User: A lone lysine sits beside a hydrophobic patch on the strands of the arginine repressor. What suits a minibinder at this site?

The target is: MTKSYRQGQILKLIRGKRIGTQDELAQELKSQGIAATQVTLSRDIRDLRLVKTREGYKEMAEEEQGPQFSLLAGEFLRDVLRAQNLVVLKTSPGHANSVAVALDNEEWPEVVGTIAGDDTILVIAPDTPTAEAVQEKLLGLLEHQ

The starting binder is: SEDERVLRVLYRLASENFEAIERAREGGGNPAVIEAARSRFSALMDVIRDLAEYIERKRAAEQ

The two are predicted to dock like this:
């Protein structure tokens, strides 16, 4: 009860107010009836992946913790073809759109644009050397599946 | 060749996009959305034409 409950209260506290030090966190938890040592709180901060910023303790940013292109590509990407500056990604059926959205969110400067179908994404690079680099990066993701 | 495989995949992608446009038009879809899809299809057909021409020039040069 205490570890899971304490960690849940820590998240609630840092979401609701600016807490800049472990001493402040300890004081806020104490006001909630939760006693914790500095050693315990240090472990909790590590376990919860909290970062100390100028604005206090924060969870890792949602963009850093949410589904990333590499994760979706690892799950659904099946093949990567290239012709000149054109890179073609083959995905599991029905998954091209989700992979393409994730790729667009990466905002790679190497990508001029994309067109997606059901299992296919056309990725347009500005030139052939750039497309080769994009293809090599994507093939690396397939090798680690 | 891989160039030819890419070309075939792009034709399939173009066919899928064309069919989606036709379904949207028949279903009374938003005209602005349909026009944007037609522009993407037109751009895709330009890409296909350019790649097909490149493949033919490359083949001729290898003769």
């Amino acid at each position: 009860m205490t570890k899971s409950y304490r960690q849940g209260q820590i998240l609630k506290l840092i979401r609701g107010k600016r807490i800049g030090t472990q001493d402040e966190l300890a004081q806020e938890l104490k006001s909630q009836g939760i006693a914790a040592t500095q050693v315990t709180l240090s472990r909790d901060i590590r376990d919860l992946r909290l970062v100390k910023t100028r604005e206090g303790y924060k969870e890792m940013a949602e963009e850093e913790q949410g589904p990333q292109f590499s994760l979706l590509a690892g799950e659904f990407l099946r093949d990567v073809l290239r012709a000149q500056n054109l890179v073609v990604l083959k995905t599991s059926p029905g998954h091209a759109n989700s992979v393409a959205v994730a790729l667009d969110n990466e905002e790679w400067p190497e990508v001029v644009g994309t067109i997606a179908g059901d299992d296919t994404i056309l990725v347009i690079a500005p030139d052939t050397p750039t497309a080769e680099a994009v293809q090599e990066k994507l093939l690396g993701l397939l090798e680690h599946q | 060749s891989e160039d030819e495989r890419v070309l075939r995949v792009l034709y399939r992608l173009a066919s899928e996009n064309f069919e989606a446009i036709e379904r949207a038009r028949e279903g009374g879809g938003n005209p602005a959305v349909i026009e944007a899809a037609r522009s993407r299809f037109s751009a895709l057909m330009d890409v296909i034409r350019d790649l097909a021409e490149y493949i033919e020039r490359k083949r001729a040069a290898e003769q």

Expert: That lysine is the target's K90, and the binder lays two helices across the surface around it. All structures and changes in binding here are computed, not measured. Each variant is built on the best design so far, the template, and substitutions are always in the binder.

User: Could you tell me whether L44H, L51F and Y54F tend to improve or spoil binding?

Expert: They are predicted to spoil it badly. In the template's second helix, L44 grazes target I115 and L122, L51 rests on target A83, and Y54 on target Q84. The variant has no reliable bound structure, so no single substitution can be blamed.

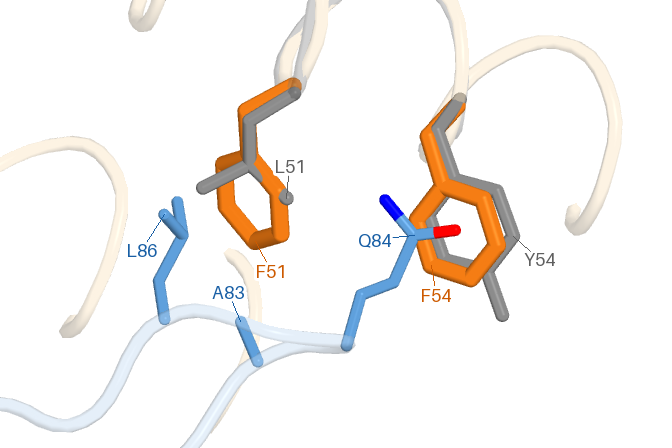
L51F and Y54F overlaid on the template's pose near target A83, Q84 and L86, with old side chains gray, new ones orange and target residues blue. The close-ups each come from a single predicted structure, whose polar contacts are dashed; some don't hold up in repeat predictions, and the text doesn't count them.

User: Do V9Q and S42I improve complementarity at the interface?

Expert: Yes, predicted binding improves, and this becomes the template. In the first helix, V9 lies against target T120, whereas Q9 reaches target V88 and K90 and hydrogen-bonds to the lysine. Binder L13 also shifts from target T120 to I115 and A116. Position 42 makes no lasting contact either way, so the amide's pairing with K90 is the likelier cause.

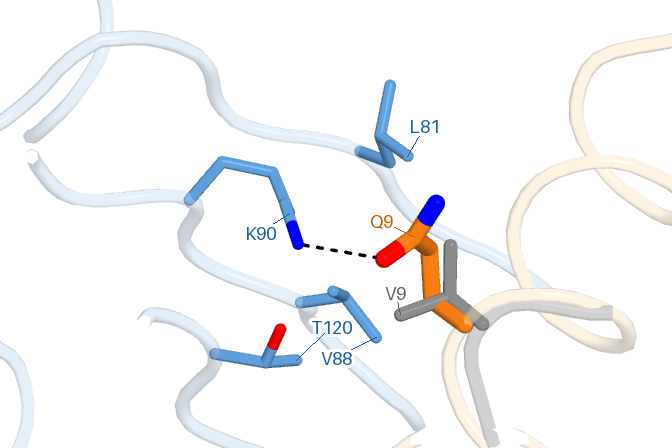
V9Q beside target L81, V88, K90 and T120.

User: Should A32E and V33A go into the affinity-maturation round?

Expert: They are optional; modelled binding seems unaffected, and the template stays. Neither second-helix position engages the target before or after, which probably explains the indifference.

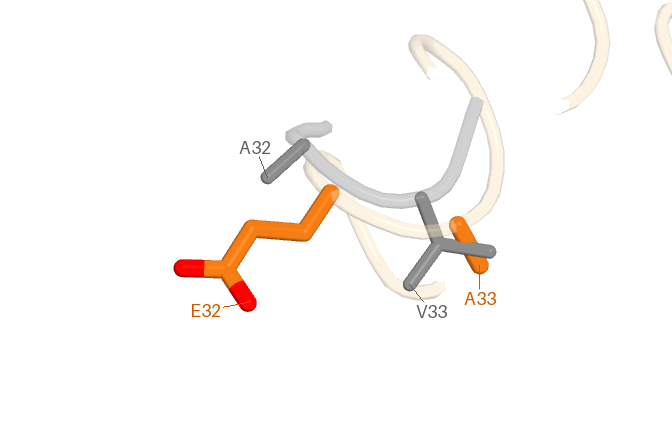
A32E and V33A, with no target residue near enough to draw.

User: I need a binder at least as good as the template. Does the R5K, L13S, N17H variant clear that bar?

Expert: No, it is predicted to fall far short. The template's R5 forms a salt bridge with target D79 and leans on L81, while L13 covers target I115 and A116, which N17 skims. The variant cannot be placed with confidence. Serine may leave that hydrophobic surface uncovered, though the effects are not separable.

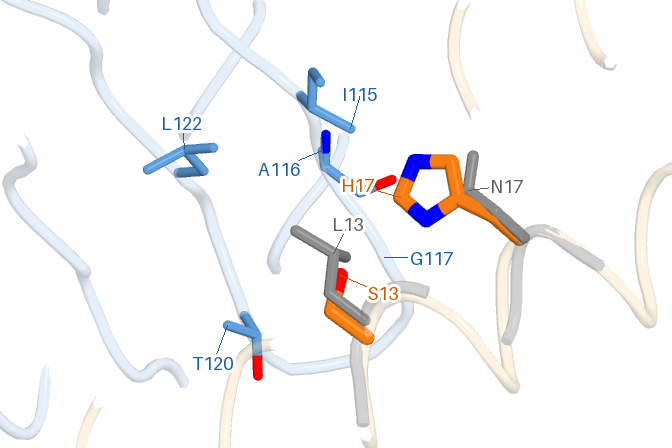
L13S and N17H overlaid on the template's pose near target I115, A116 and T120.

User: Do Q9V, I42D and L51F tend to help or harm binding?

Expert: They harm it greatly in the prediction. V9 only brushes target V88 and T120, giving up Q9's hydrogen bond to K90, and binder E2 loses its hold on target L81, R82 and Q135. Position 42 remains out of contact. F51 adds target L86 to A83, L44 settles on target I115, and Y54 hydrogen-bonds to target Q84, but these gains apparently cannot offset the first helix's losses.

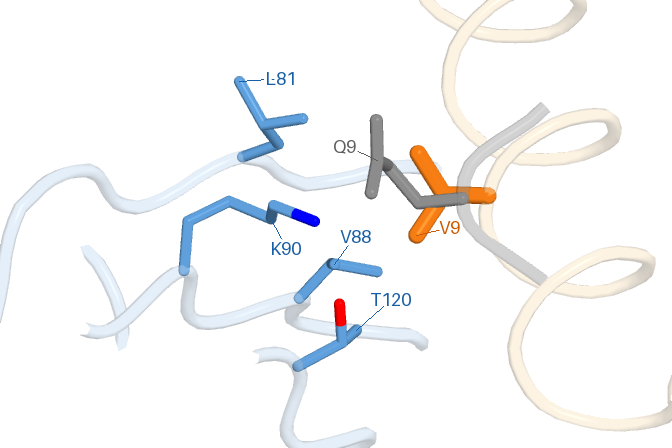
Q9V beside target L81, V88, K90 and T120.

User: Do D3W and Q9M make the surfaces fit better?

Expert: No, computed binding worsens sharply, with no dependable pose. The template's D3 lies at the fringe of target R82 and A83, where tryptophan may be too bulky. Methionine has roughly glutamine's reach but lacks its amide, so it probably sacrifices the bond to target K90.

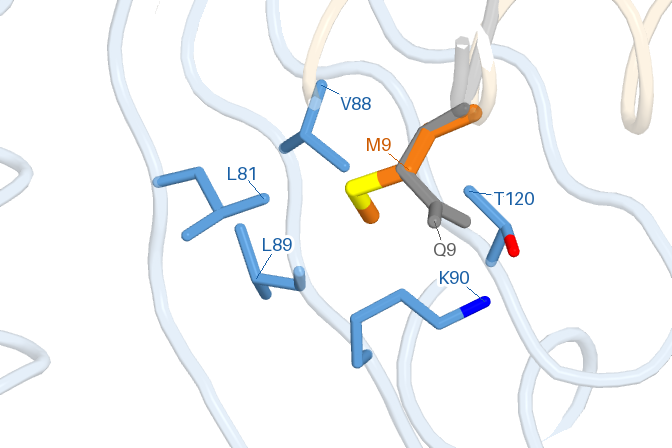
Q9M overlaid on the template's pose near target V88, K90 and T120.

User: Do R5K and Y54W belong in affinity maturation?

Expert: They are optional; predicted binding is about the same, and the template is kept. K5 loses arginine's salt bridge to target D79 and hardly reaches L81. W54 stays against target Q84 and adds a hydrogen bond to it. The loss and gain may cancel, or both may be minor.

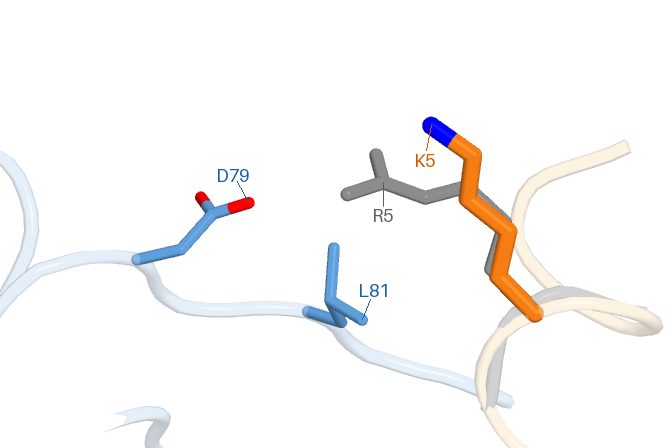
R5K beside target D79 and L81.

User: Does the L13Y, Y54T variant at least match the template?

Expert: No, it is expected to bind far worse, and its placement is uncertain. Tyrosine may crowd the spot where L13 meets target I115 and A116, while threonine may be too short to replace Y54 against target Q84.

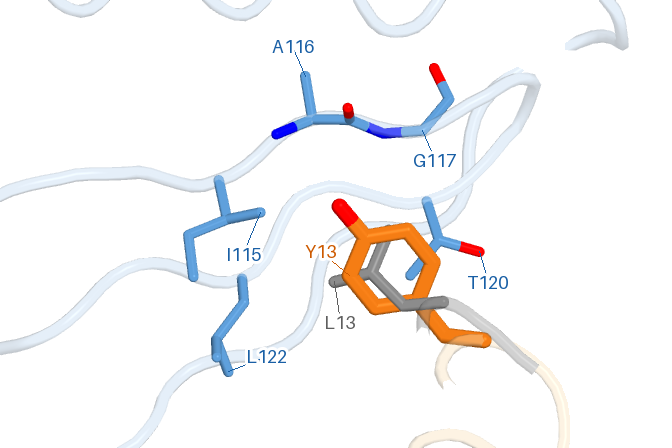
L13Y beside target I115, A116, G117, T120 and L122.

User: Would V6Y, R40M and L44Y improve binding or spoil it?

Expert: They spoil it severely in the model, leaving no trustworthy pose. V6 nestles among target L81, R82, A83 and V88, a space that looks too tight for tyrosine. R40 and L44 only graze target I115, with L44 also near L122, but their replacements could contribute.

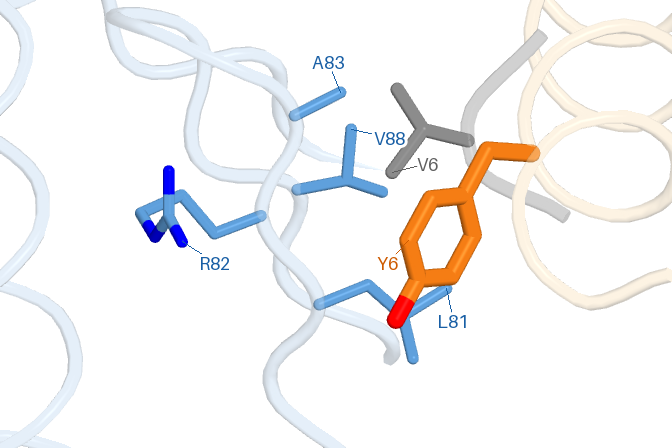
V6Y overlaid on the template's pose near target L81, R82, A83 and V88.

User: Is complementarity better with L13M and L44W?

Expert: No, predicted binding is much worse, and no clear complex emerges. Both positions stay hydrophobic, so shape probably matters. Methionine may cover target I115 and A116 less snugly than L13, or tryptophan may not fit where L44 skirts target I115 and L122.

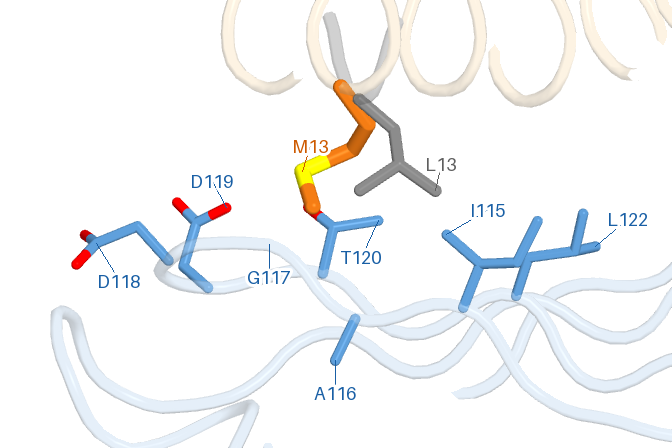
L13M overlaid on the template's pose near target I115, A116, T120 and L122.

User: Should D3T and V47T be taken into maturation?

Expert: No; they seem to undermine predicted binding. T3 rests on target A83, which D3 only brushes, and T47 keeps valine's contact with target L86. Binder L44 gains target I115, but L13 loses both I115 and A116. That loss, or a polar hydroxyl against the target's leucine, could explain the decline.

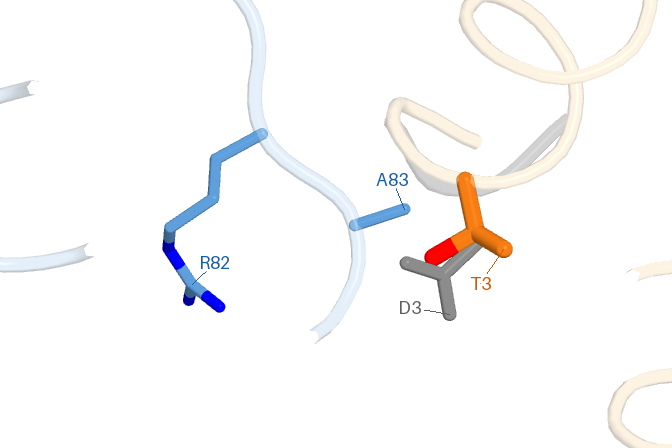
D3T beside target R82 and A83.

User: With the template as the bar, does the E2Q, R12W variant clear it?

Expert: Yes, it roughly matches it in the prediction, without replacing it. Q2 keeps E2's contact with target L81 and its hydrogen bonds to Q135 and the R82 backbone, suggesting the charge is dispensable. W12 trades a salt bridge with target D119 for a hydrogen bond and removes a positive charge near K90. Elsewhere, L13 gains target T120, E16 presses against the like-charged target D118, and V6 loses target V88.

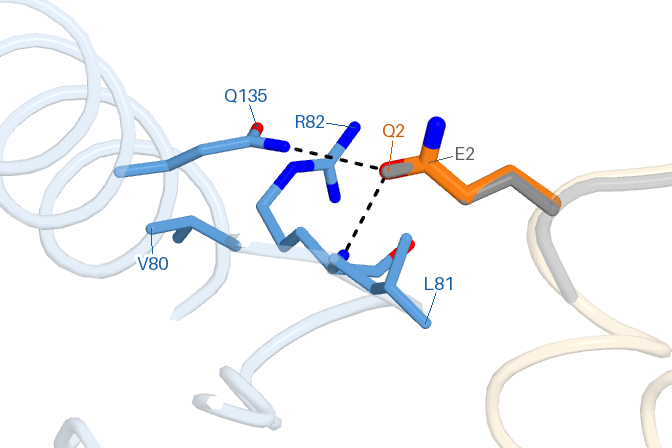
E2Q beside target V80, L81, R82 and Q135.

User: Which way do E16Y, L44F and Y54R tend to move binding?

Expert: Steeply downward, by prediction, with no reliable pose. The substitutions alter E16, which hydrogen-bonds to the target's D118 backbone, Y54 against target Q84, and L44 near target I115 and L122. Every ring tried at 44 accompanies a large loss, which suggests crowding, although none appears alone.

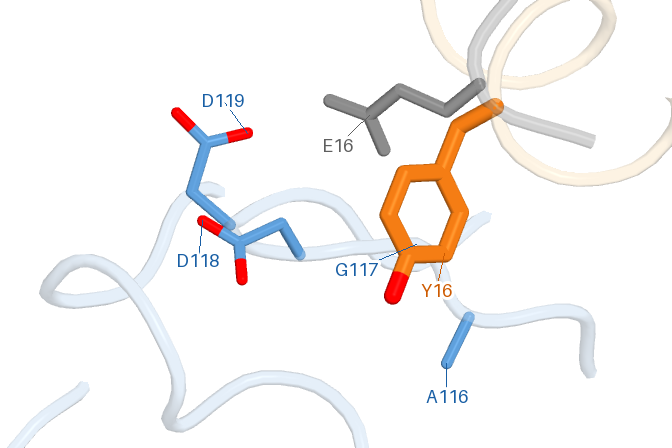
E16Y beside target A116, G117, D118 and D119.

User: Do N30D, V33A and A43I improve the fit to the target?

Expert: Yes, computed binding improves, making this the template. A43 has no stable contact, but the larger I43 reaches target I115, and binder R40 and L44 close onto it too. Position 30, in the loop, and position 33 stay clear of the target, and V33A is also in an earlier neutral variant. Better burial of I115 is therefore the likeliest explanation.

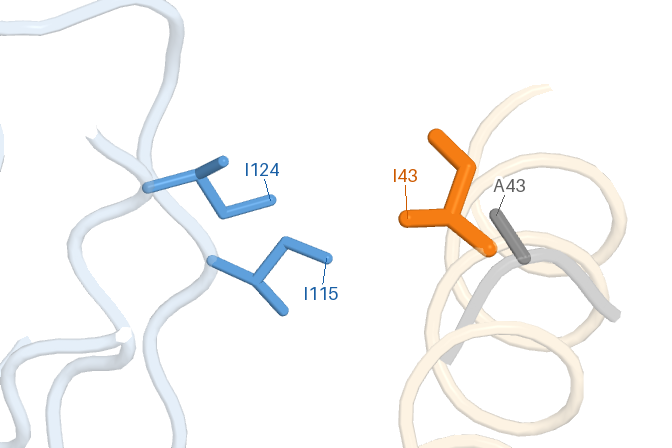
A43I beside target I115 and I124.

User: Are R12Q and L51I worth including in the maturation round?

Expert: No; they are predicted to weaken binding greatly. Q12 escapes the repulsion from target K90 but forfeits the salt bridge to D119 and, unlike the earlier tryptophan, holds nothing in its place. I51 meets target I115 rather than A83, hinting that the binder sits differently. Either change could be responsible.

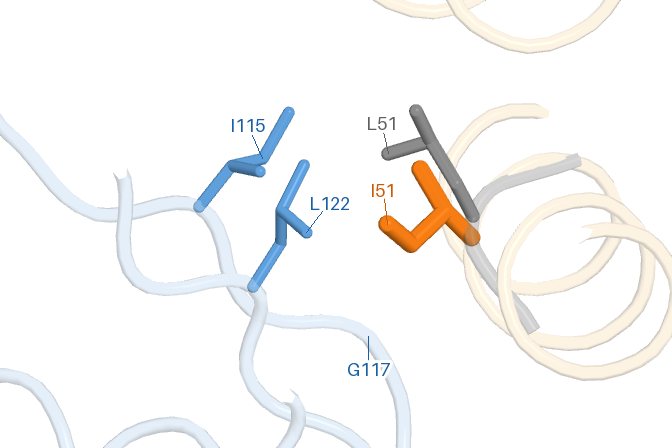
L51I near target I115, G117 and L122, with the old binder overlaid on the new pose.

User: Is the E16Y, N17L variant at least as good as the template?

Expert: Yes, it surpasses it in predicted binding and becomes the template. E16 hydrogen-bonds to the target's D118 backbone but puts negative charge near D119. Y16 instead lies against target G117 and D118, plausibly easing repulsion while covering the loop. L17 lightly touches target I115 and A116, where N17 has no steady contact, and L44 loosens from I115. The earlier loss with E16Y thus probably reflects its companions or its different template.

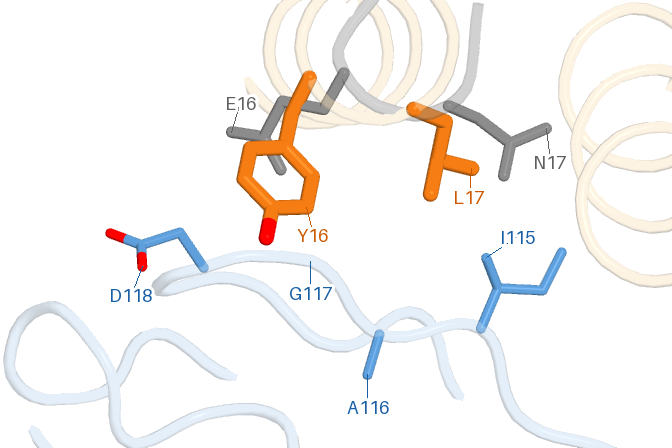
E16Y and N17L beside target I115, A116, G117 and D118.

User: Could you say whether D3M and Y16M tend to improve or spoil binding?

Expert: They are predicted to spoil it heavily, so the template stands. No convincing pose is found. Flexible methionine may not replace Y16's flat ring against target G117 and D118, but losing D3, at the edge of target R82 and A83, could also matter.

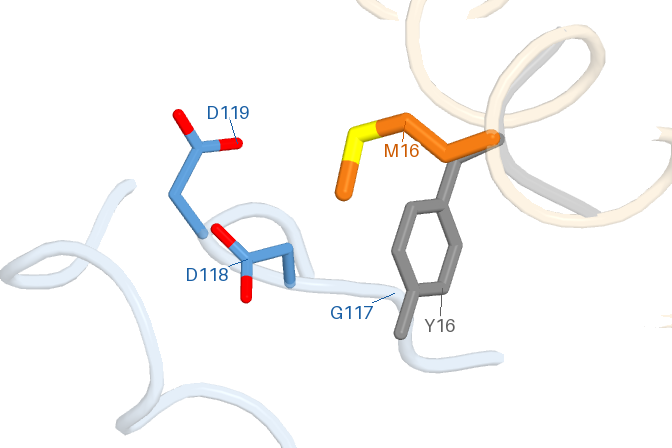
Y16M overlaid on the template's pose near target G117, D118 and D119.

User: Which design is best overall?

Expert: The one carrying V9Q, E16Y, N17L, N30D, V33A, S42I and A43I. It is predicted to bind far better than the start, with a confidently modelled interface.

Its sequence is: SEDERVLRQLYRLASYLFEAIERAREGGGDPAAIEAARSRFIILMDVIRDLAEYIERKRAAEQ

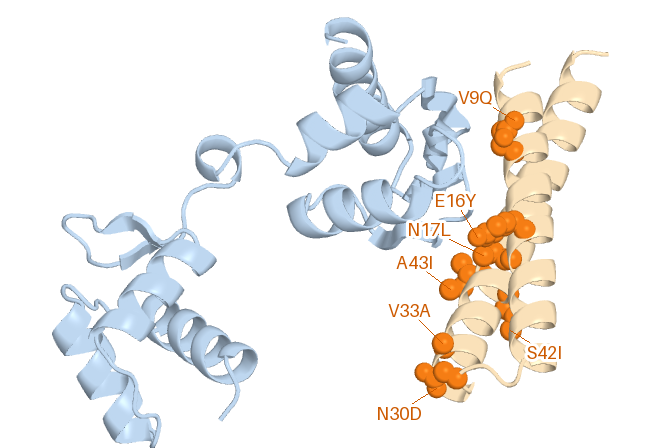
The whole final complex, with the target pale blue, the binder pale orange and side chains that differ from the start as orange spheres.

User: What does this target want from a binder?

Expert: The predictions favor aliphatic side chains over its strands: binder V6 among target L81, A83 and V88, L10 on L122, L13 on T120 in the final model, I43 on I115, V47 on L86, and L51 on A83.

Around that core, they favor glutamine at binder position 9 for target K90, a hydrogen-bonding residue at 2 for target R82 and Q135, and a partner at 12 for target D119. Aromatic rings seem to suit the edges, at 16 against the target's acidic loop and at 54 against its Q84. Binder R5 pairs with target D79, though lysine is tolerated alongside Y54W.

They disfavor variants with rings at 6 or 44, threonine at 47, or replacements of D3, Q9, L13 or L51. Each of those cautions is an inference from substitutions made in combination.